Ranking antibody variants against OPG204

The target is soluble interferon alpha/beta receptor OPG204: MKLTISLTDNTEVPSPRIIQPIRSRIGAVLGKRLVIDCKADPGLPDDFTLVYWLVNGTFPEVAYTDGRVSETEESVSEDGRVIQRSLVFKSVTAEDFRSTFTCVINSPAGLDQRTVTLMANHKAIFPPLSPTPNTKPRREQ

The starting antibody Fv, numbered sequentially along each chain: VH: QVQLVQSGAEVKKPGSSVKVSCKASGYTFTKYFISWVRQAPGQGLEWIGGISPRYGTTNYNAKFQGRVTITVDKSTTTAYMELSSLRSEDTAVYFCARIWGTKKGRQFDVWGQGTTVTVSS VL: DIQMTQSPSSLSASVGDRVTITCKASQSIEIMLAWYQQKPGKAPKFLIYAASKLESGVPDRFSGSGSGTDFTLTISSLQPEDFATYFCQQTMLYPLTFGQGTKLEIK

The two are predicted to dock like this:
Amino acid sequence: MKLTISLTDNTEVPSPRIIQPIRSRIGAVLGKRLVIDCKADPGLPDDFTLVYWLVNGTFPEVAYTDGRVSETEESVSEDGRVIQRSLVFKSVTAEDFRSTFTCVINSPAGLDQRTVTLMANHKAIFPPLSPTPNTKPRREQ
Amino acid sequence: QVQLVQSGAEVKKPGSSVKVSCKASGYTFTKYFISWVRQAPGQGLEWIGGISPRYGTTNYNAKFQGRVTITVDKSTTTAYMELSSLRSEDTAVYFCARIWGTKKGRQFDVWGQGTTVTVSS
Amino acid sequence: DIQMTQSPSSLSASVGDRVTITCKASQSIEIMLAWYQQKPGKAPKFLIYAASKLESGVPDRFSGSGSGTDFTLTISSLQPEDFATYFCQQTMLYPLTFGQGTKLEIK
């Protein structure tokens, strides 16, 4: 995150940043609904900062014309310091575990992003507080 | 009806300043950014900068930084652009335009009629 | 800054022709691209956003396509009112930047 202070009235604004997701891997259950929140600080409380999701580099409405995966409307906290837009899966498919999901905040002052992947979260043999391994080899962890 | 109506044509000498107004009507003024875009004779479009009427924050194209000031008056729903230290290459039509910001970008959905600024000695 | 380059700079066509105008971005802008029509002495008119979505009231003979760096505007059957200059604009990053324009003239 970069802050540059300019002389006179041209002070650089704080850079935008992603607050959530925190983790790069999100537990998901095949066939179930999933919501991934993107929460971001725009740096400035304004209306021209963009917050959106990309799936494998493509907007969800382009990748999922049937609407199975879509974005919520943007919401803004009362102080303007948190912008939220969530990615909603009506039902998680096997293909989703091979995809990347990137939340982007794009403001006049800069850009930040956070990419997540899905990890299989089955009804586990283990305690409910432990995520189950996904179907991919664990060497990625 | 959403409208942006600009002040009339200006003829200026090099080294002077010009201030162009843009009166907005037909929508909630604080909900949209107002930007300024210019077009020199026979040339393309160049974004100068914009302002959030809600917060008063500005964003300028670096090409104009230090010479341009964009302001708003919320009580009259009017935006202003002042360009100083004018040169002959600043001769252009100056448009105000409303930014429509979507998750898919920032585009100009409503434009003023344009204000011709001629800089000549 | 993202540079936008249009091709061709001008073209001549007849009423009823199919016309294609291209726009290239100097880096990926996803689908964050708009198209405008401008007639002499007038302000630009907003046509297309998100590369392919038509603004309300735009005739369906206009269409847009592309993603990444390469984009096209197509007019499927040119009408007399379509003779104008067309601009693309990347809508992703400040400073917002436009292509240099494509002038479409009647043959």

All structures and effects on binding described here are computed predictions, not laboratory measurements.

Is this binder improved by heavy-chain R106N? The arginine lies against target L50 and hydrogen-bonds to target N106 and the F48 backbone. It appears not; predicted binding worsens sharply. No reliable pose emerges, suggesting that the short asparagine cannot replace an anchoring set of bonds.

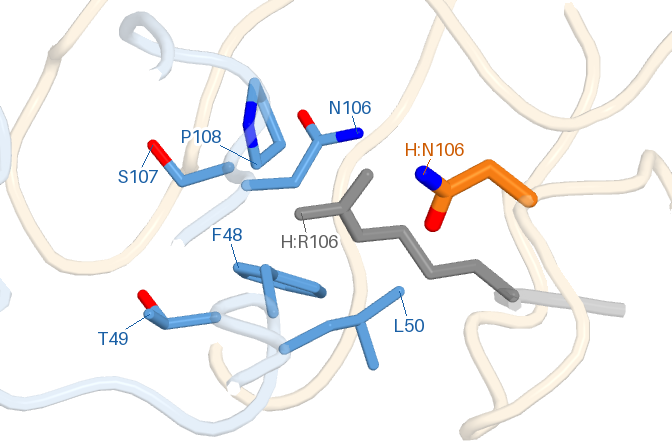
Heavy-chain R106N near target F48, L50 and N106, with the old side chain gray, the new one orange and target residues blue. The close-ups each come from a single predicted structure, whose polar contacts are dashed; the text follows the consensus of the predictions, so the two can differ.

Does heavy-chain G101K, replacing a glycine with no consistent target contact, make the binder stickier? Yes, it is predicted to be far stickier and becomes the current lead. In a shifted pose, the lysine forms a salt bridge with target E74, hydrogen-bonds to the target backbone at D47 and T49, and lies along D47, F48 and L50. Its length and charge probably suit this acid-flanked patch.

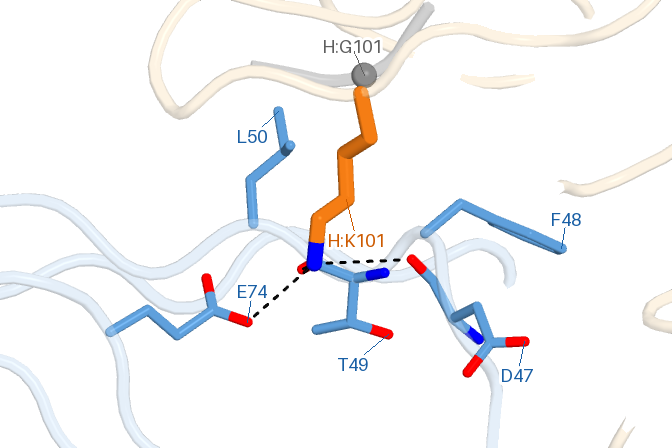
Heavy-chain G101K beside target D47 through L50 and E74.

Heavy-chain T102 only grazes target L50. Is the T102L candidate a stronger binder than the current lead? No, it is modelled as weaker. Leucine gets no better hold on L50, and the pose moves, separating heavy-chain Y55 from target D47 and light-chain K53 from target E61. Those losses may explain the decline.

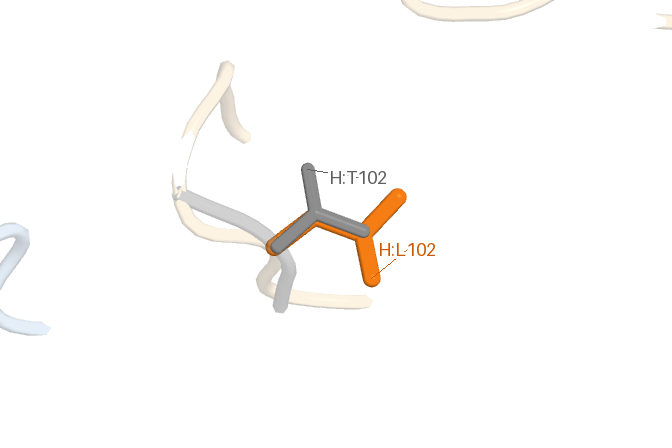
Heavy-chain T102L, with no target residue close enough to be drawn.

How does binding shift, if at all, with heavy-chain K103W? The lysine forms salt bridges with target E61 and E71 and touches R85. Predicted binding hardly shifts, so lysine stays. In an adjusted pose, tryptophan rests against target Y52 and R85 and hydrogen-bonds to E71, perhaps offsetting the lost charge pairs.

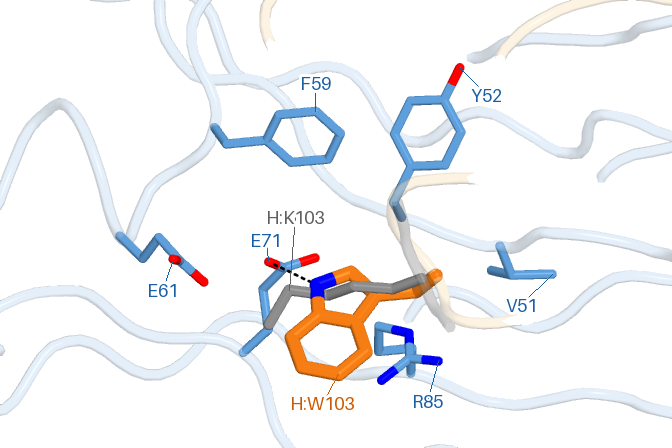
Heavy-chain K103W among target Y52, E61, E71 and R85.

What does heavy-chain G105M do to binding, given that the glycine just brushes target L50? It weakens predicted binding. Methionine makes equally little contact, and the binder repositions, gaining some contacts but parting heavy-chain N59 from target P108 and light-chain I31 from target F59. The loop may need glycine's small size or flexibility.

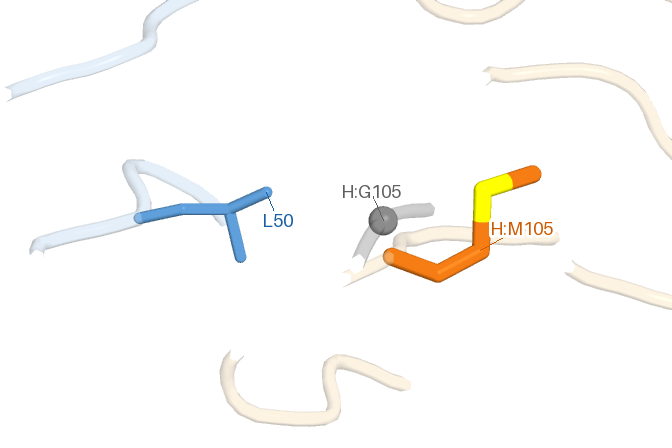
Heavy-chain G105M near target L50.

Say we make light-chain Y94K, replacing a tyrosine that rests on target F48 and P108. Gain, loss, or no real change? A predicted gain, and this candidate becomes the current lead. Lysine keeps the P108 contact, while heavy-chain W47 now meets target F48 and heavy-chain S52 meets target D46 and D47. Removing the ring may let this target loop settle closer.

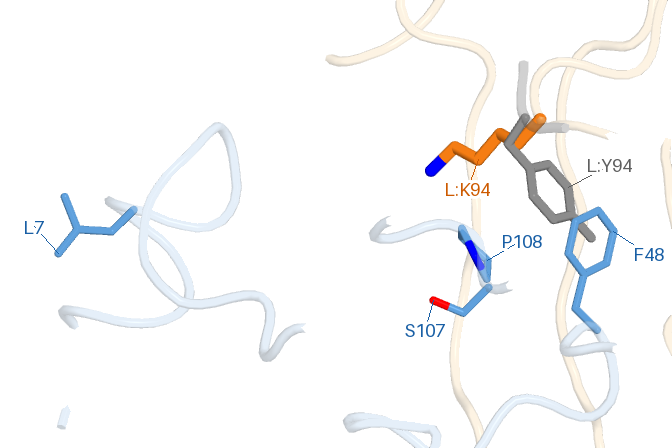
Light-chain Y94K near target F48, S107 and P108.

Is the binder improved by heavy-chain G105F/light-chain I31D? The glycine skims target L50, and the isoleucine leans on target F59. It appears not; computed binding worsens greatly. Phenylalanine scarcely reaches target L50 and F59, aspartate stays against F59, and a shifted pose costs heavy-chain contacts with target L44, D47 and F48. Bulk in the loop or charge beside an aromatic ring could be responsible, but the two are not separated here.

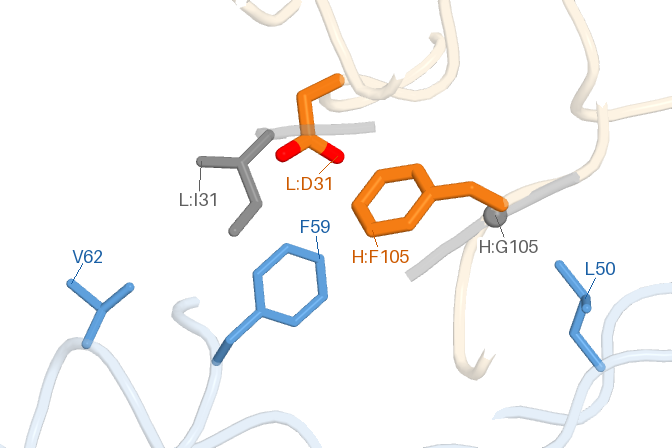
Heavy-chain G105F/light-chain I31D with target L50, F59 and V62.

Does heavy-chain K103R make the binder stickier? In the current lead, this lysine pairs with target E61 and touches E71 and R85. No, it is predicted to be about equally sticky and is not kept. Arginine bridges to both glutamates but sits near the positive target R85, so attraction and repulsion may cancel.

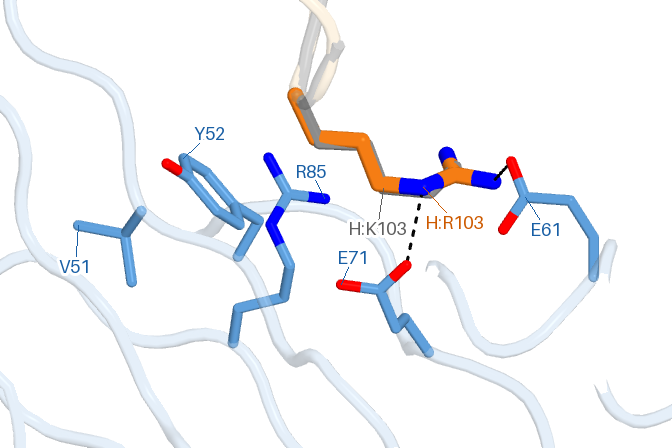
Heavy-chain K103R among target E61, E71 and R85.

Heavy-chain S52 touches target D46 and hydrogen-bonds to D47. Is the S52Y candidate stronger than the current lead? No, it is predicted to be weaker. Tyrosine touches both aspartates without that hydrogen bond, and heavy-chain Y55 loses contact with them. A small polar side chain seems to fit better.

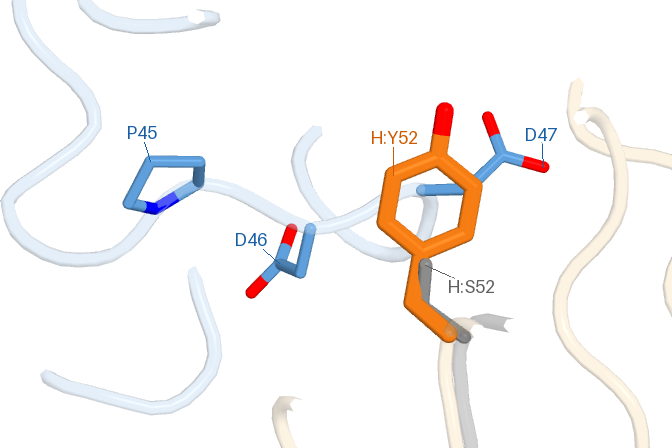
Heavy-chain S52Y beside target P45, D46 and D47.

How does binding shift with heavy-chain F33T/light-chain E30L? The phenylalanine contacts target D47 and F48, and the glutamate contacts target F59. Predicted binding shifts upward, and both changes join the current lead. Threonine only brushes D47 and F48, while leucine spans target L54 and F59. That hydrophobic patch plausibly prefers leucine to an acid, though neither change can be credited alone.

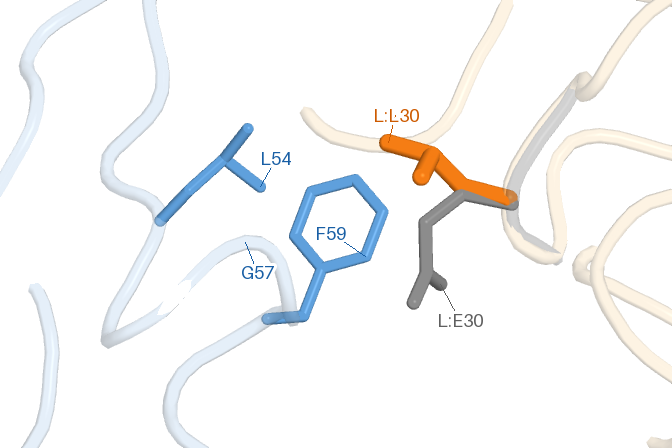
Light-chain E30L near target L54, G57 and F59, with the old binder laid onto the new pose.

What does heavy-chain I99L do to binding, where the isoleucine sits against target F48? Nothing notable; modelled binding holds steady, and isoleucine stays. Leucine makes the same contact, as might be expected of a similarly sized hydrophobic residue.

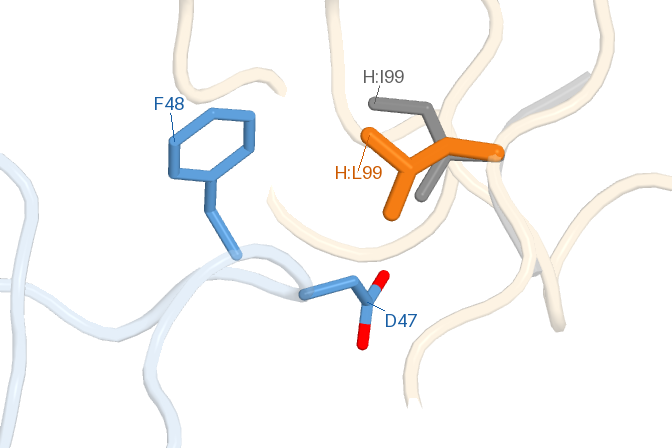
Heavy-chain I99L near target D47 and F48.

Say we introduce heavy-chain D109Y, replacing an aspartate salt-bridged to target R139. Gain, loss, or no real change? No real change is predicted, so the current lead stands. Tyrosine finds no lasting target contact, while light-chain K53 gains a salt bridge with target E61. Either that compensates, or the original bridge contributes little.

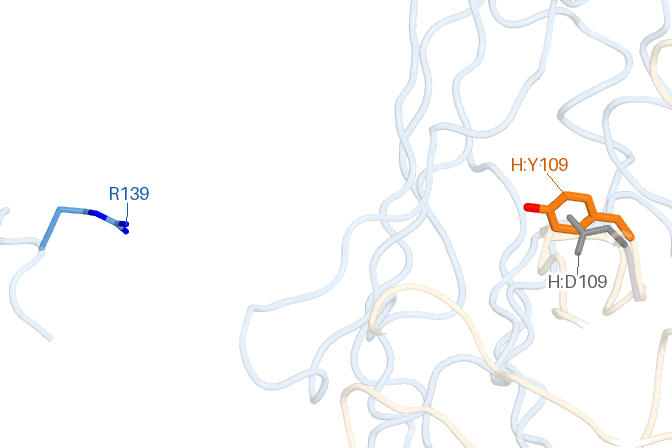
Heavy-chain D109Y near target R139.

Is the binder improved by light-chain Y49F, at a framework tyrosine resting on target P137? It appears not; predicted binding is much the same, and tyrosine remains. Phenylalanine hardly reaches the proline, suggesting that this contact matters little.

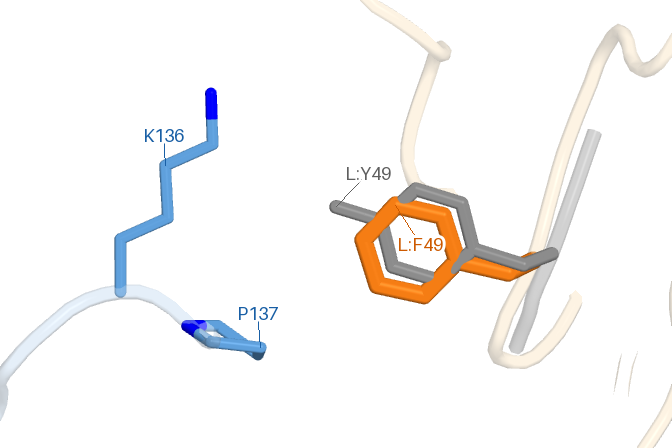
Light-chain Y49F beside target K136 and P137.

Does heavy-chain W100R/K104F make the binder stickier? The tryptophan touches target P137 and R139 and hydrogen-bonds to the R138 backbone, while the lysine lies on target F59 and pairs with E61. No, it is modelled as about equally sticky, and neither change is kept. Arginine has no stable target contact, and phenylalanine touches F59 and E61 without the salt bridge. A bridge gained between heavy-chain K103 and target E71 may offset some of the loss.

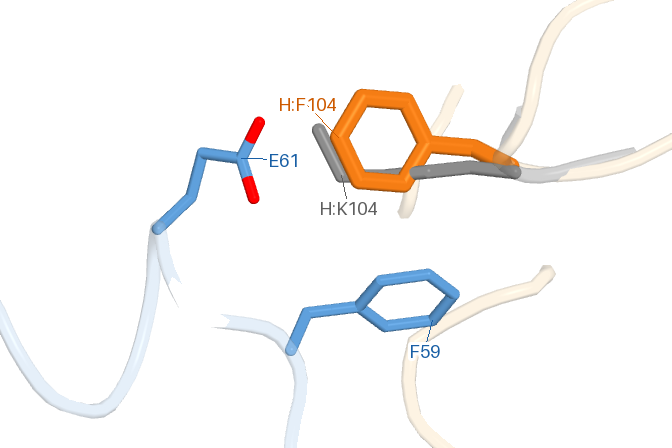
Heavy-chain K104F beside target F59 and E61.

Light-chain L30 nestles against target L54 and F59. Is the L30W candidate stronger than the current lead? No, its computed binding is weaker. Tryptophan keeps L54 but loses F59, probably because its broad ring cannot fit against both.

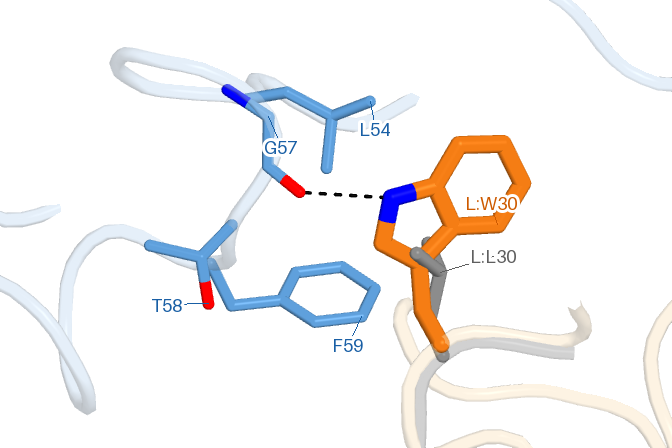
Light-chain L30W near target L54, T58 and F59.

How does binding shift with light-chain I31P, replacing an isoleucine that contacts target F59? It shows no real predicted shift, and isoleucine stays. Proline also touches F59, so a compact nonpolar side chain seems sufficient.

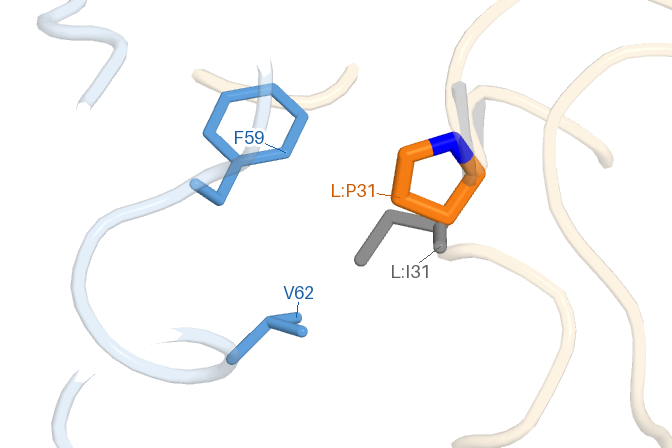
Light-chain I31P near target F59 and V62.

The best design overall carries heavy-chain F33T/G101K and light-chain E30L/Y94K, has a confidently modelled interface, and is predicted to bind far better than the start: VH: QVQLVQSGAEVKKPGSSVKVSCKASGYTFTKYTISWVRQAPGQGLEWIGGISPRYGTTNYNAKFQGRVTITVDKSTTTAYMELSSLRSEDTAVYFCARIWKTKKGRQFDVWGQGTTVTVSS VL: DIQMTQSPSSLSASVGDRVTITCKASQSILIMLAWYQQKPGKAPKFLIYAASKLESGVPDRFSGSGSGTDFTLTISSLQPEDFATYFCQQTMLKPLTFGQGTKLEIK

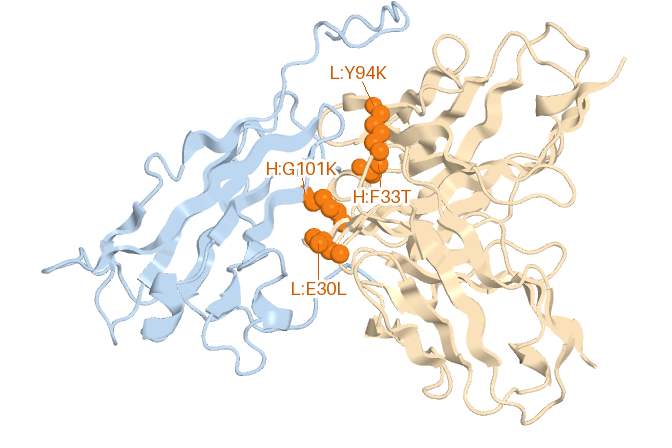
The whole final complex, with the target pale blue, the binder pale orange and side chains that differ from the start as orange spheres.

The predictions favor long, positive side chains at heavy-chain 101 and 106, which bond to the target backbone around F48 and reach target E74 and N106, respectively. Nearby, they favor small residues at heavy-chain S52, T102 and G105, and lysine over tyrosine at light-chain 94. The target's L54 and F59 patch appears to suit moderately sized nonpolar residues at light-chain 30 and 31, although leucine's gain at 30 is seen only alongside heavy-chain F33T.

Heavy-chain 99 and 103 tolerate the alternatives tried, and contacts with the target's tail around P137 and R139 seem to count for little. The changes to avoid, by these predictions, are shortening heavy-chain R106, adding bulk at heavy-chain 52, 102 or 105, and placing a large ring at light-chain 30.